The target is the UPF0235 protein A2227_04950 from the Patescibacteria group, or possibly one domain of it: MLSEFKKQLAEKKELYLRLKIRPGAGANKIKEIMSDDTVKIDIAAAPVKGKANDELAKFLAREFSVPRKNVIILSGAADKTKLVKILTKL

The starting binder is a nanobody of 119 residues: QVQLVESGGGLVQAGGSLRLSCAASGITSSNYIMGWYRQAPGKERELVAGIDTGTGIPYYADSVKGRFTISRDNAKNTVYLQMNSLKPEDTAVYYCAALEFRRFQKGYWGQGTQVTVSS

Predicted starting complex, target first:
Amino acid sequence: MLSEFKKQLAEKKELYLRLKIRPGAGANKIKEIMSDDTVKIDIAAAPVKGKANDELAKFLAREFSVPRKNVIILSGAADKTKLVKILTKL
Amino acid sequence: QVQLVESGGGLVQAGGSLRLSCAASGITSSNYIMGWYRQAPGKERELVAGIDTGTGIPYYADSVKGRFTISRDNAKNTVYLQMNSLKPEDTAVYYCAALEFRRFQKGYWGQGTQVTVSS
Repeated sequence: MLSEFKKQLAEKKELYLRLKIRPGAGANKIKEIMSDDTVKIDIAAAPVKGKANDELAKFLAREFSVPRKNVIILSGAADKTKLVKILTKL
Repeated sequence: QVQLVESGGGLVQAGGSLRLSCAASGITSSNYIMGWYRQAPGKERELVAGIDTGTGIPYYADSVKGRFTISRDNAKNTVYLQMNSLKPEDTAVYYCAALEFRRFQKGYWGQGTQVTVSS
């Protein structure tokens, strides 16, 4: 459930997410929040490096109501496990 | 309570090397990120490097890739930033930062250490 993450973004203006990504899915979907707070996400994009990352950034921007440029992949751009920073507009 | 203590800053000539250390105490989770930010006069604080302790994966700003290496001592909650091939534009106050992944994320900052690179 993303509600606590959305609350933190609103209060602190930034949010870090550790993600586990499954590309090639039929739809973009939040699958599960693991016990270590890793968020599993299905991404409706081919498992081709740039496409899955672009679709992920778009999906998260919509979920958190921020511009796409405010979703920053910090690590794991070529990996299924990614660290992402989300910022609100200042 | 979490405390971050930086060390290793100083004055170095361009092309030289420095190694920064950051010791963390009071972190109760094994699920955290540690890393380094820097702030030059008149500029915003910017990411330099970090490491996700849950995955072991480091990350770097483009401006330091290939020159800086972040590492950690798993036994001590300590991270190191090896800074090689230093340039005058690396001159800044370097801050250690930590982020615990809890139900509500919690961030911490050190006091900063000055790095000055002369030509």

The site lies mainly on the target's strands, where Y16 and L83 offer nonpolar surface and R18 offers a positive charge. A target helix bearing E4 and Q8 and a loop bearing D36 also contribute. At the start, binder I33, L99 and F101 rest against target Y16, and binder Y37 hydrogen-bonds to it. Binder N31 and D52 engage target R18, while binder R103 and Q105 reach the helix.

Residues are numbered sequentially along each chain, not by an antibody scheme. All structures and effects on binding are computed estimates, and none has been tested by experiment. Each mutant is compared with the parent sequence, meaning the best design so far.

Changing F to H at position 104, in CDR3, is computed to be neutral, so the parent sequence stays. Both rings only graze target residues such as E4 and Q8, which suggests that there is little side-chain contact to lose.

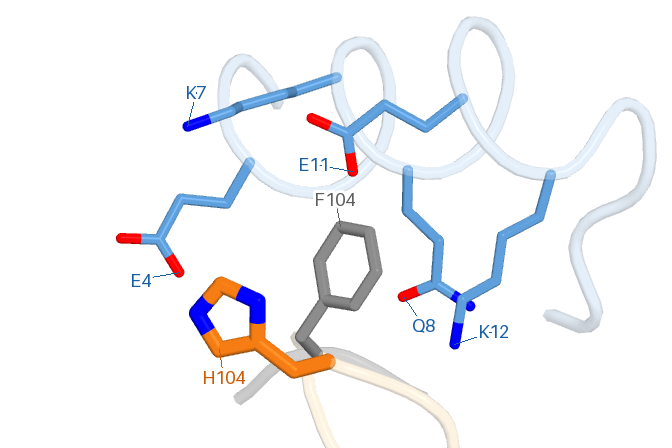
F to H at position 104 near target E4, K7, Q8 and E11, with the old side chain gray, the new one orange and target residues blue. Only one of the repeated predictions is pictured each time, with dashes for its possible hydrogen bonds; the text follows the consensus of the predictions, so the two can differ.

A mutant with I to L at position 57 and F to I at position 101 is expected to be a stronger binder, and it becomes the parent sequence. Binder L57 makes only glancing contacts, while I101 keeps target Y16 and R18 but gives up L83. Elsewhere, the backbone of binder S30 bonds to target R18, and binder R102 gains contacts with target S35 and D36. The loops may settle better, though neither change can be credited alone.

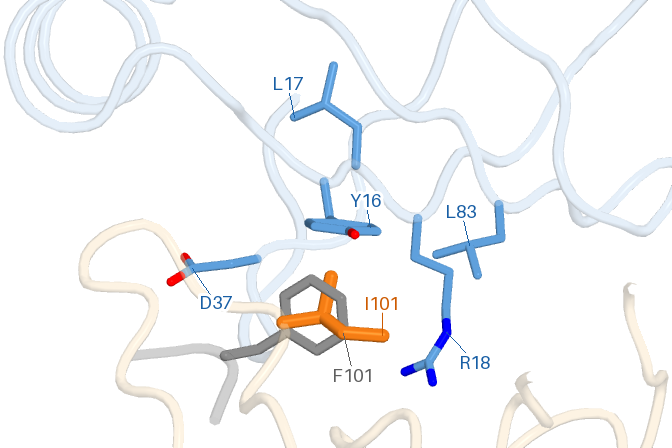
F to I at position 101, with target Y16, R18 and L83.

Pairing L to I at position 99 with R to I at position 102 is computed to be unfavorable, and neither is kept. Either residue at 99 lies against target Y16. Binder I102, however, cannot replace the arginine's salt bridge to target D37 or its hydrogen bond to the backbone of target S35. These losses are a plausible cause, along with the broken bond between binder S30 and target R18.

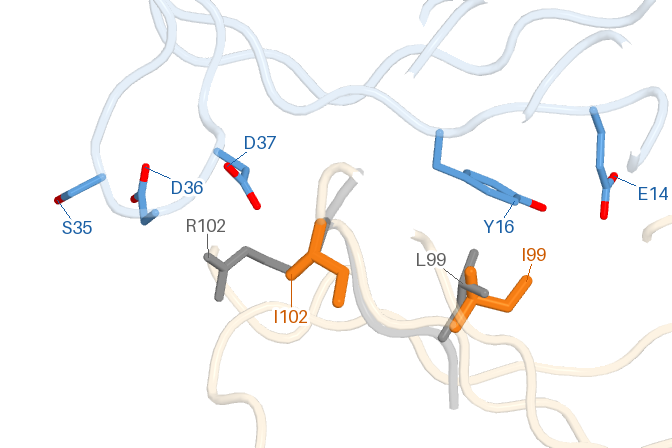
R to I at position 102 and L to I at position 99, with target Y16, S35 and D37.

The next mutant combines G to L at position 54, T to S at 55, P to I at 58 and R to S at 102. The set is computed to be favorable and is carried forward. Binder L54 meets target R18 and D36, where glycine had no side chain to offer. Binder I58 forms a backbone hydrogen bond to target S75, perhaps because replacing proline frees an amide NH, and binder L57 settles onto target T81 and K82. The backbone of binder F104 also bonds to target K12. Together these gains appear to outweigh several losses, including the salt bridge from position 102 to target D37.

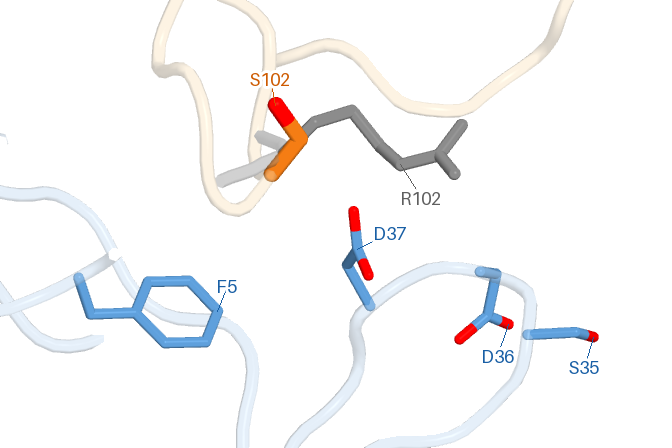
R to S at position 102, with target S35, D36 and D37.

With F to V at position 104 and Q to N at position 105, the nanobody is expected to be a weaker binder, so the parent sequence stands. Both positions lose their backbone hydrogen bonds to target K12. Asparagine, one carbon shorter than glutamine, still bonds to the backbone of target Y16 but no longer packs against that residue, suggesting that reach matters.

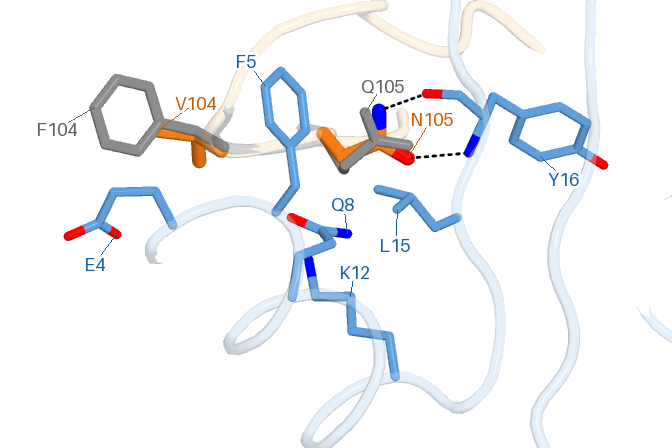
Q to N at position 105 and F to V at position 104, with target Q8, K12 and Y16.

Changing N to Y at position 31 and Q to F at position 105 is computed to be strongly unfavorable, and the mutant is dropped. Position 31 loses its hydrogen bonds to target R18 and the D36 backbone, while CDR3 loses those to target K12 and the Y16 backbone. Both new rings touch the target, but that apparently cannot make up for the polar contacts.

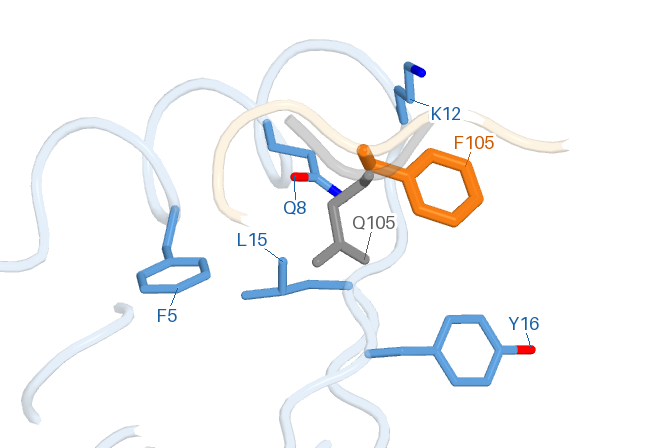
Q to F at position 105, with target Q8, K12, L15 and Y16.

S to R at position 30 is computed to make no real difference and is not adopted. Neither residue holds a lasting contact with the target in this background.

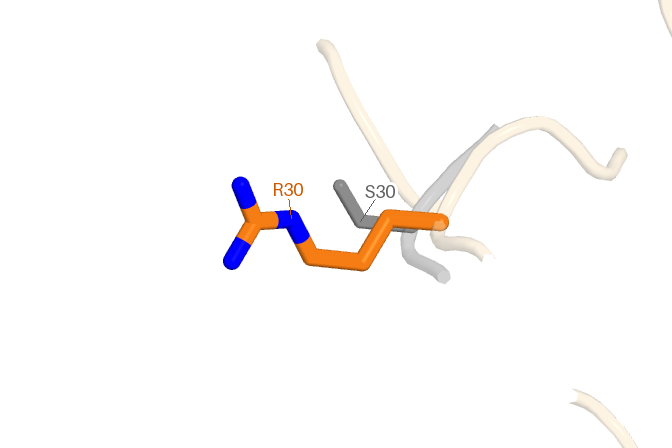
S to R at position 30, with no target residue near enough to draw.

The mutant with L to V at position 57 and Y to H at position 59 is expected to be a much weaker binder and is set aside. Binder L57 spans target S75, G76, T81 and K82, whereas the shorter valine keeps only S75. Binder I58 also loses its backbone bond. Since histidine still meets target L74 as tyrosine did, position 57 is the likelier cause, though the pair is not separated.

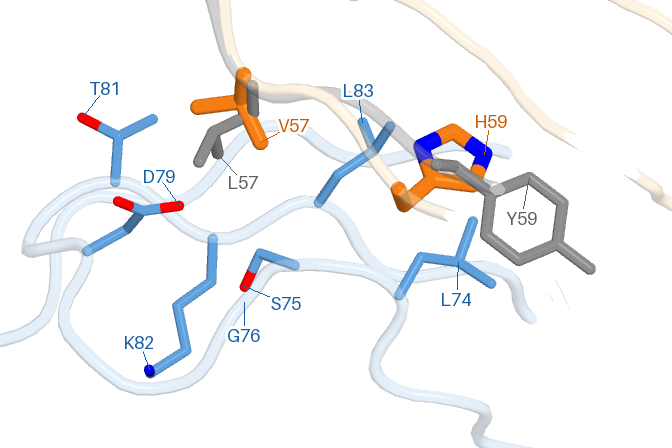
L to V at position 57 and Y to H at position 59, with target L74, S75, T81 and K82.

Together, I to F at position 33 and M to I at position 34 are computed to be favorable, and both enter the parent sequence. Binder I33 contacted target Y16, while the larger ring covers both Y16 and L83. Binder L47 gains contact with target L74, and binder I101 returns to target Y16. Fuller nonpolar coverage is a reasonable explanation, although position 34, with no stable target contact, could act indirectly.

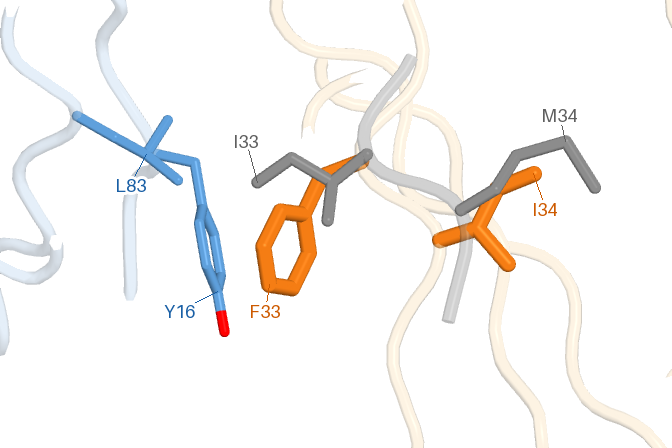
I to F at position 33 and M to I at position 34, with target Y16 and L83.

F to P at position 33 with D to E at position 52 is computed to be strongly unfavorable and is discarded. The mutant cannot be placed reliably on the target, so its contacts are unknown. Proline may disturb the backbone while removing the ring from target Y16 and L83, and the longer glutamate may misalign the salt bridge to target R18.

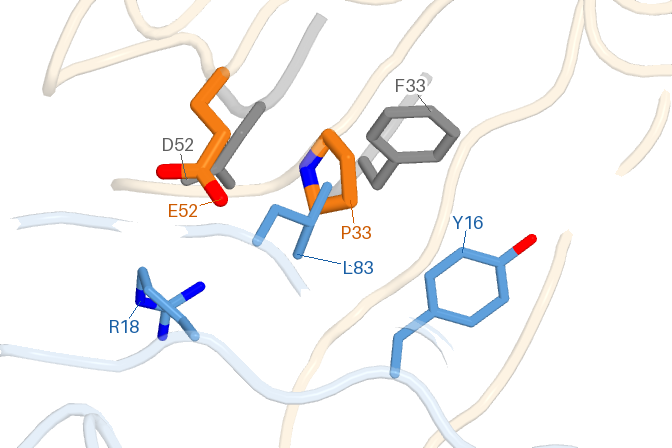
D to E at position 52 and F to P at position 33, with target Y16, R18 and L83.

Combining S to A at position 55 with Q to L at position 105 is expected to give a much weaker binder, leaving the parent sequence in place. The faint contacts at 55 are unchanged. Leucine at 105 keeps only target Q8 and loses the hydrogen bonds to K12 and Y16, while binder I101 leaves target Y16 and L17. This again suggests that position 105 needs a polar group.

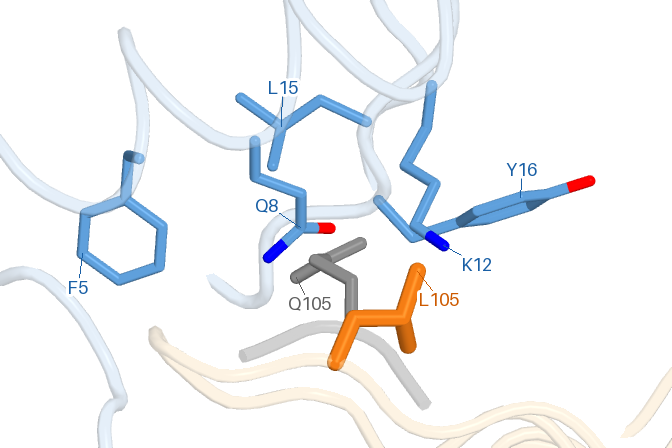
Q to L at position 105, with target Q8, K12, L15 and Y16.

Another mutant carries F to R at position 33, L to F at 57, L to I at 99 and S to L at 102. It is computed to be strongly unfavorable and is not retained. No dependable binding arrangement emerges. A charge against target Y16 and L83, or crowding near target S75 and T81, could be responsible, but no single change can be blamed.

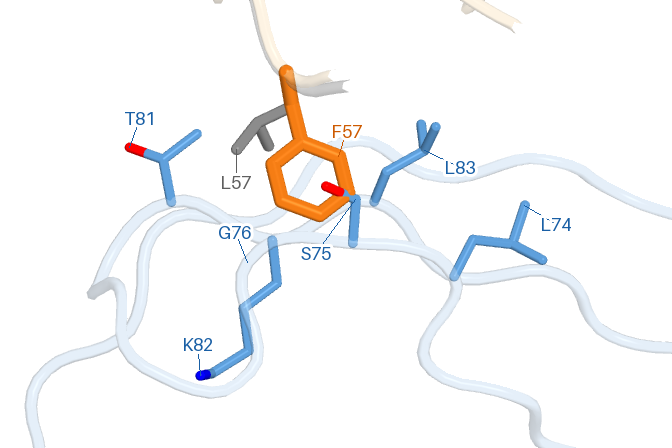
L to F at position 57, laid onto the parent sequence's pose, with target S75, G76, T81 and K82.

On its own, S to R at position 55 is expected to make a much weaker binder, so serine stays. Serine just brushes target R18 and T81. Arginine presses against target T81, and binder I101 loses contact with target Y16. These shifts hardly explain so large an effect, but repulsion from the positive charge of target R18 may contribute.

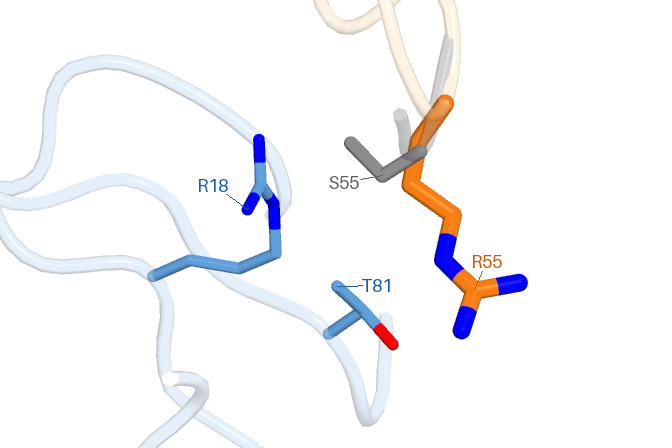
S to R at position 55, with target R18 and T81.

The change of T to L at position 53 is computed to be favorable and joins the parent sequence. Neither residue contacts the target consistently, and binder L47 loses its contact with target L74. The contacts do not explain this gain.

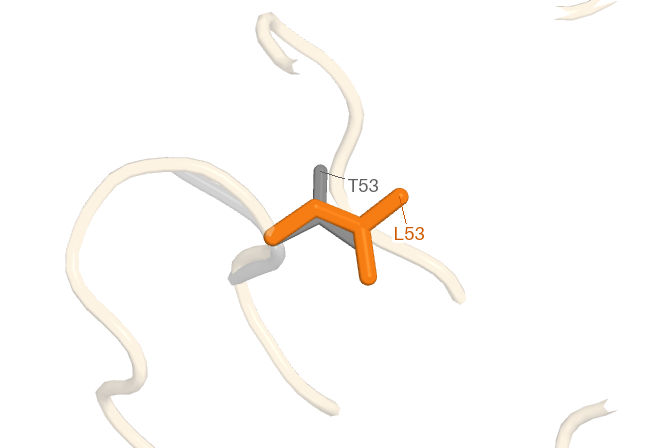
T to L at position 53, with no target residue near enough to draw.

R to E at position 103 with Q to H at position 105 is computed to be unfavorable, and both are left behind. Glutamate still lies against target E4 and F5 but loses the salt bridge and backbone bond to target D37. Histidine preserves the hydrogen bonds of position 105, though not its packing against target Y16. Reversing the charge beside two acidic target residues probably contributes.

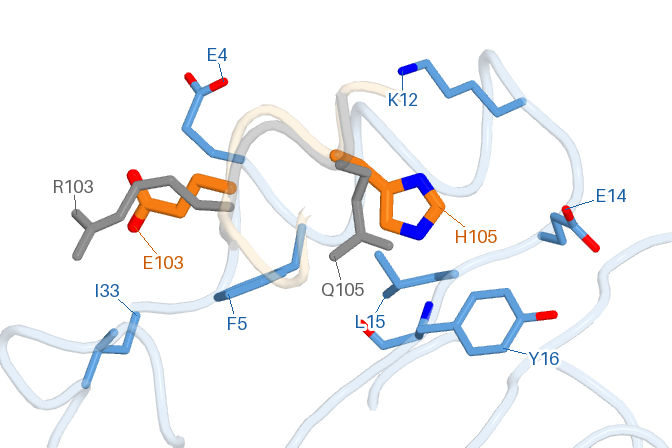
Q to H at position 105 and R to E at position 103, with target E4, F5, K12 and Y16.

A mutant with F to L at position 33, L to I at 99, I to V at 101 and F to V at 104 is expected to bind about as well as the parent sequence, which stays. All four positions keep their contacts, so they seem to tolerate these nonpolar exchanges. Here binder V104 retains the backbone bond to target K12, showing that this bond does not require phenylalanine.

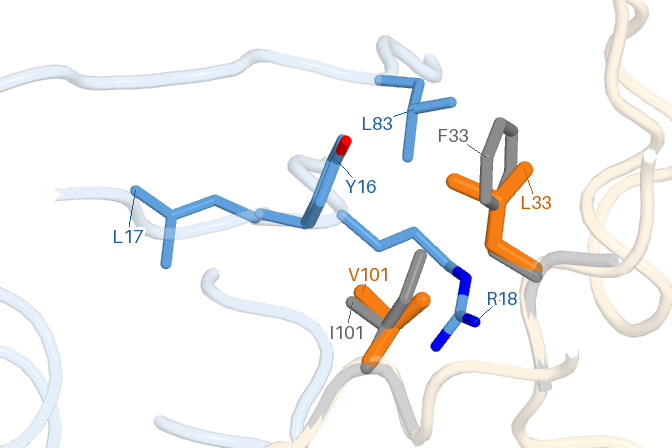
I to V at position 101 and F to L at position 33, with target Y16, L17, R18 and L83.

Changing Y to L at position 59 is expected to yield a weaker binder, and tyrosine is kept. Leucine holds target L74 and adds S75, but binder F33 comes away from target Y16. The tyrosine ring may help support the surrounding interface.

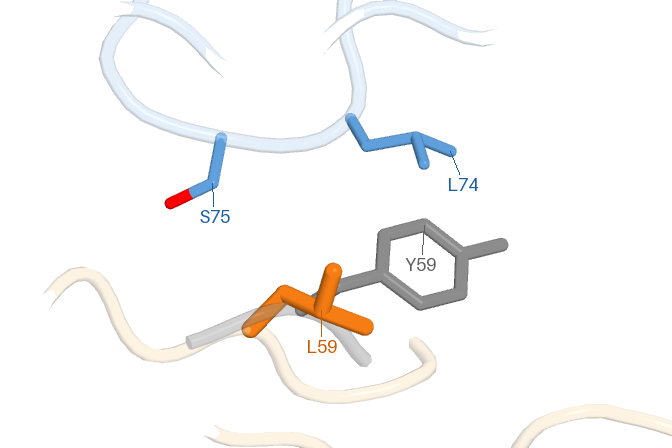
Y to L at position 59, with target L74 and S75.

S to E at position 102 with F to L at position 104 is computed to be strongly unfavorable and is rejected. Where neutral serine rested against target D37, glutamate brings a like charge, which probably repels it. Binder positions 104 and 105 also lose their backbone bonds to target K12, with Q105 bonding to target Q8 instead.

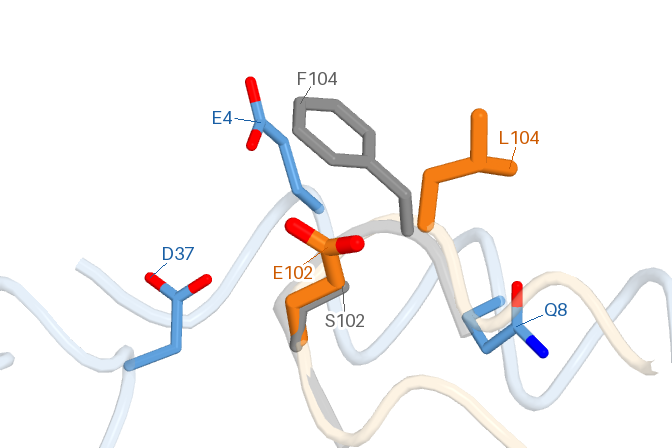
S to E at position 102 and F to L at position 104, with target E4, Q8 and D37.

The best design overall differs from the start in carrying F33, I34, L53, L54, S55, L57, I58, I101 and S102. Its interface is modeled with confidence, and it is expected to be a much stronger binder than the starting nanobody.

Its sequence is: QVQLVESGGGLVQAGGSLRLSCAASGITSSNYFIGWYRQAPGKERELVAGIDLLSGLIYYADSVKGRFTISRDNAKNTVYLQMNSLKPEDTAVYYCAALEISRFQKGYWGQGTQVTVSS

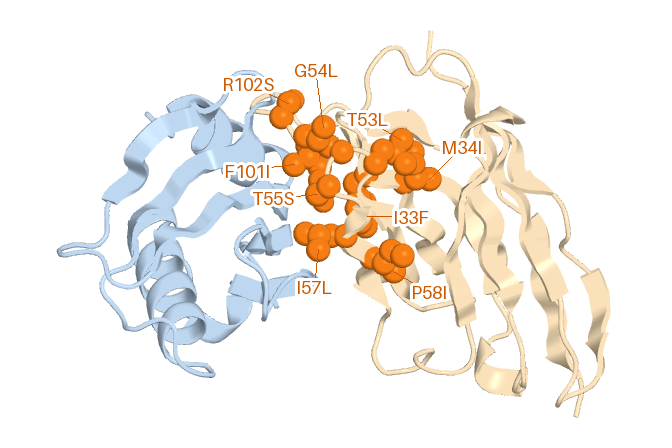
The whole final complex, with the target pale blue, the binder pale orange and side chains that differ from the start as orange spheres.

The predictions favor a binder that surrounds target Y16 with nonpolar side chains at positions 33, 99 and 101, with some freedom in size, while binder Y37 supplies a hydrogen bond. Target R18 is met by an amide at binder position 31, an aspartate at 52 and a leucine at 54. Along target L74 to G76, the preferred binder residues are a leucine at 57 that also reaches target T81 and K82, a backbone able to hydrogen-bond at 58, and tyrosine at 59. In CDR3, the models favor a small neutral residue at 102, arginine at 103 facing target D37, and glutamine at 105 bonding to the backbone of target Y16, with the loop's own backbone held against target K12.

The predictions argue most directly against arginine at binder position 55 and leucine at 59. From mutants with several changes, they also suggest avoiding acids at 102 and 103, nonpolar residues at 105, proline or arginine at 33, and a shorter or bulkier replacement for leucine at 57.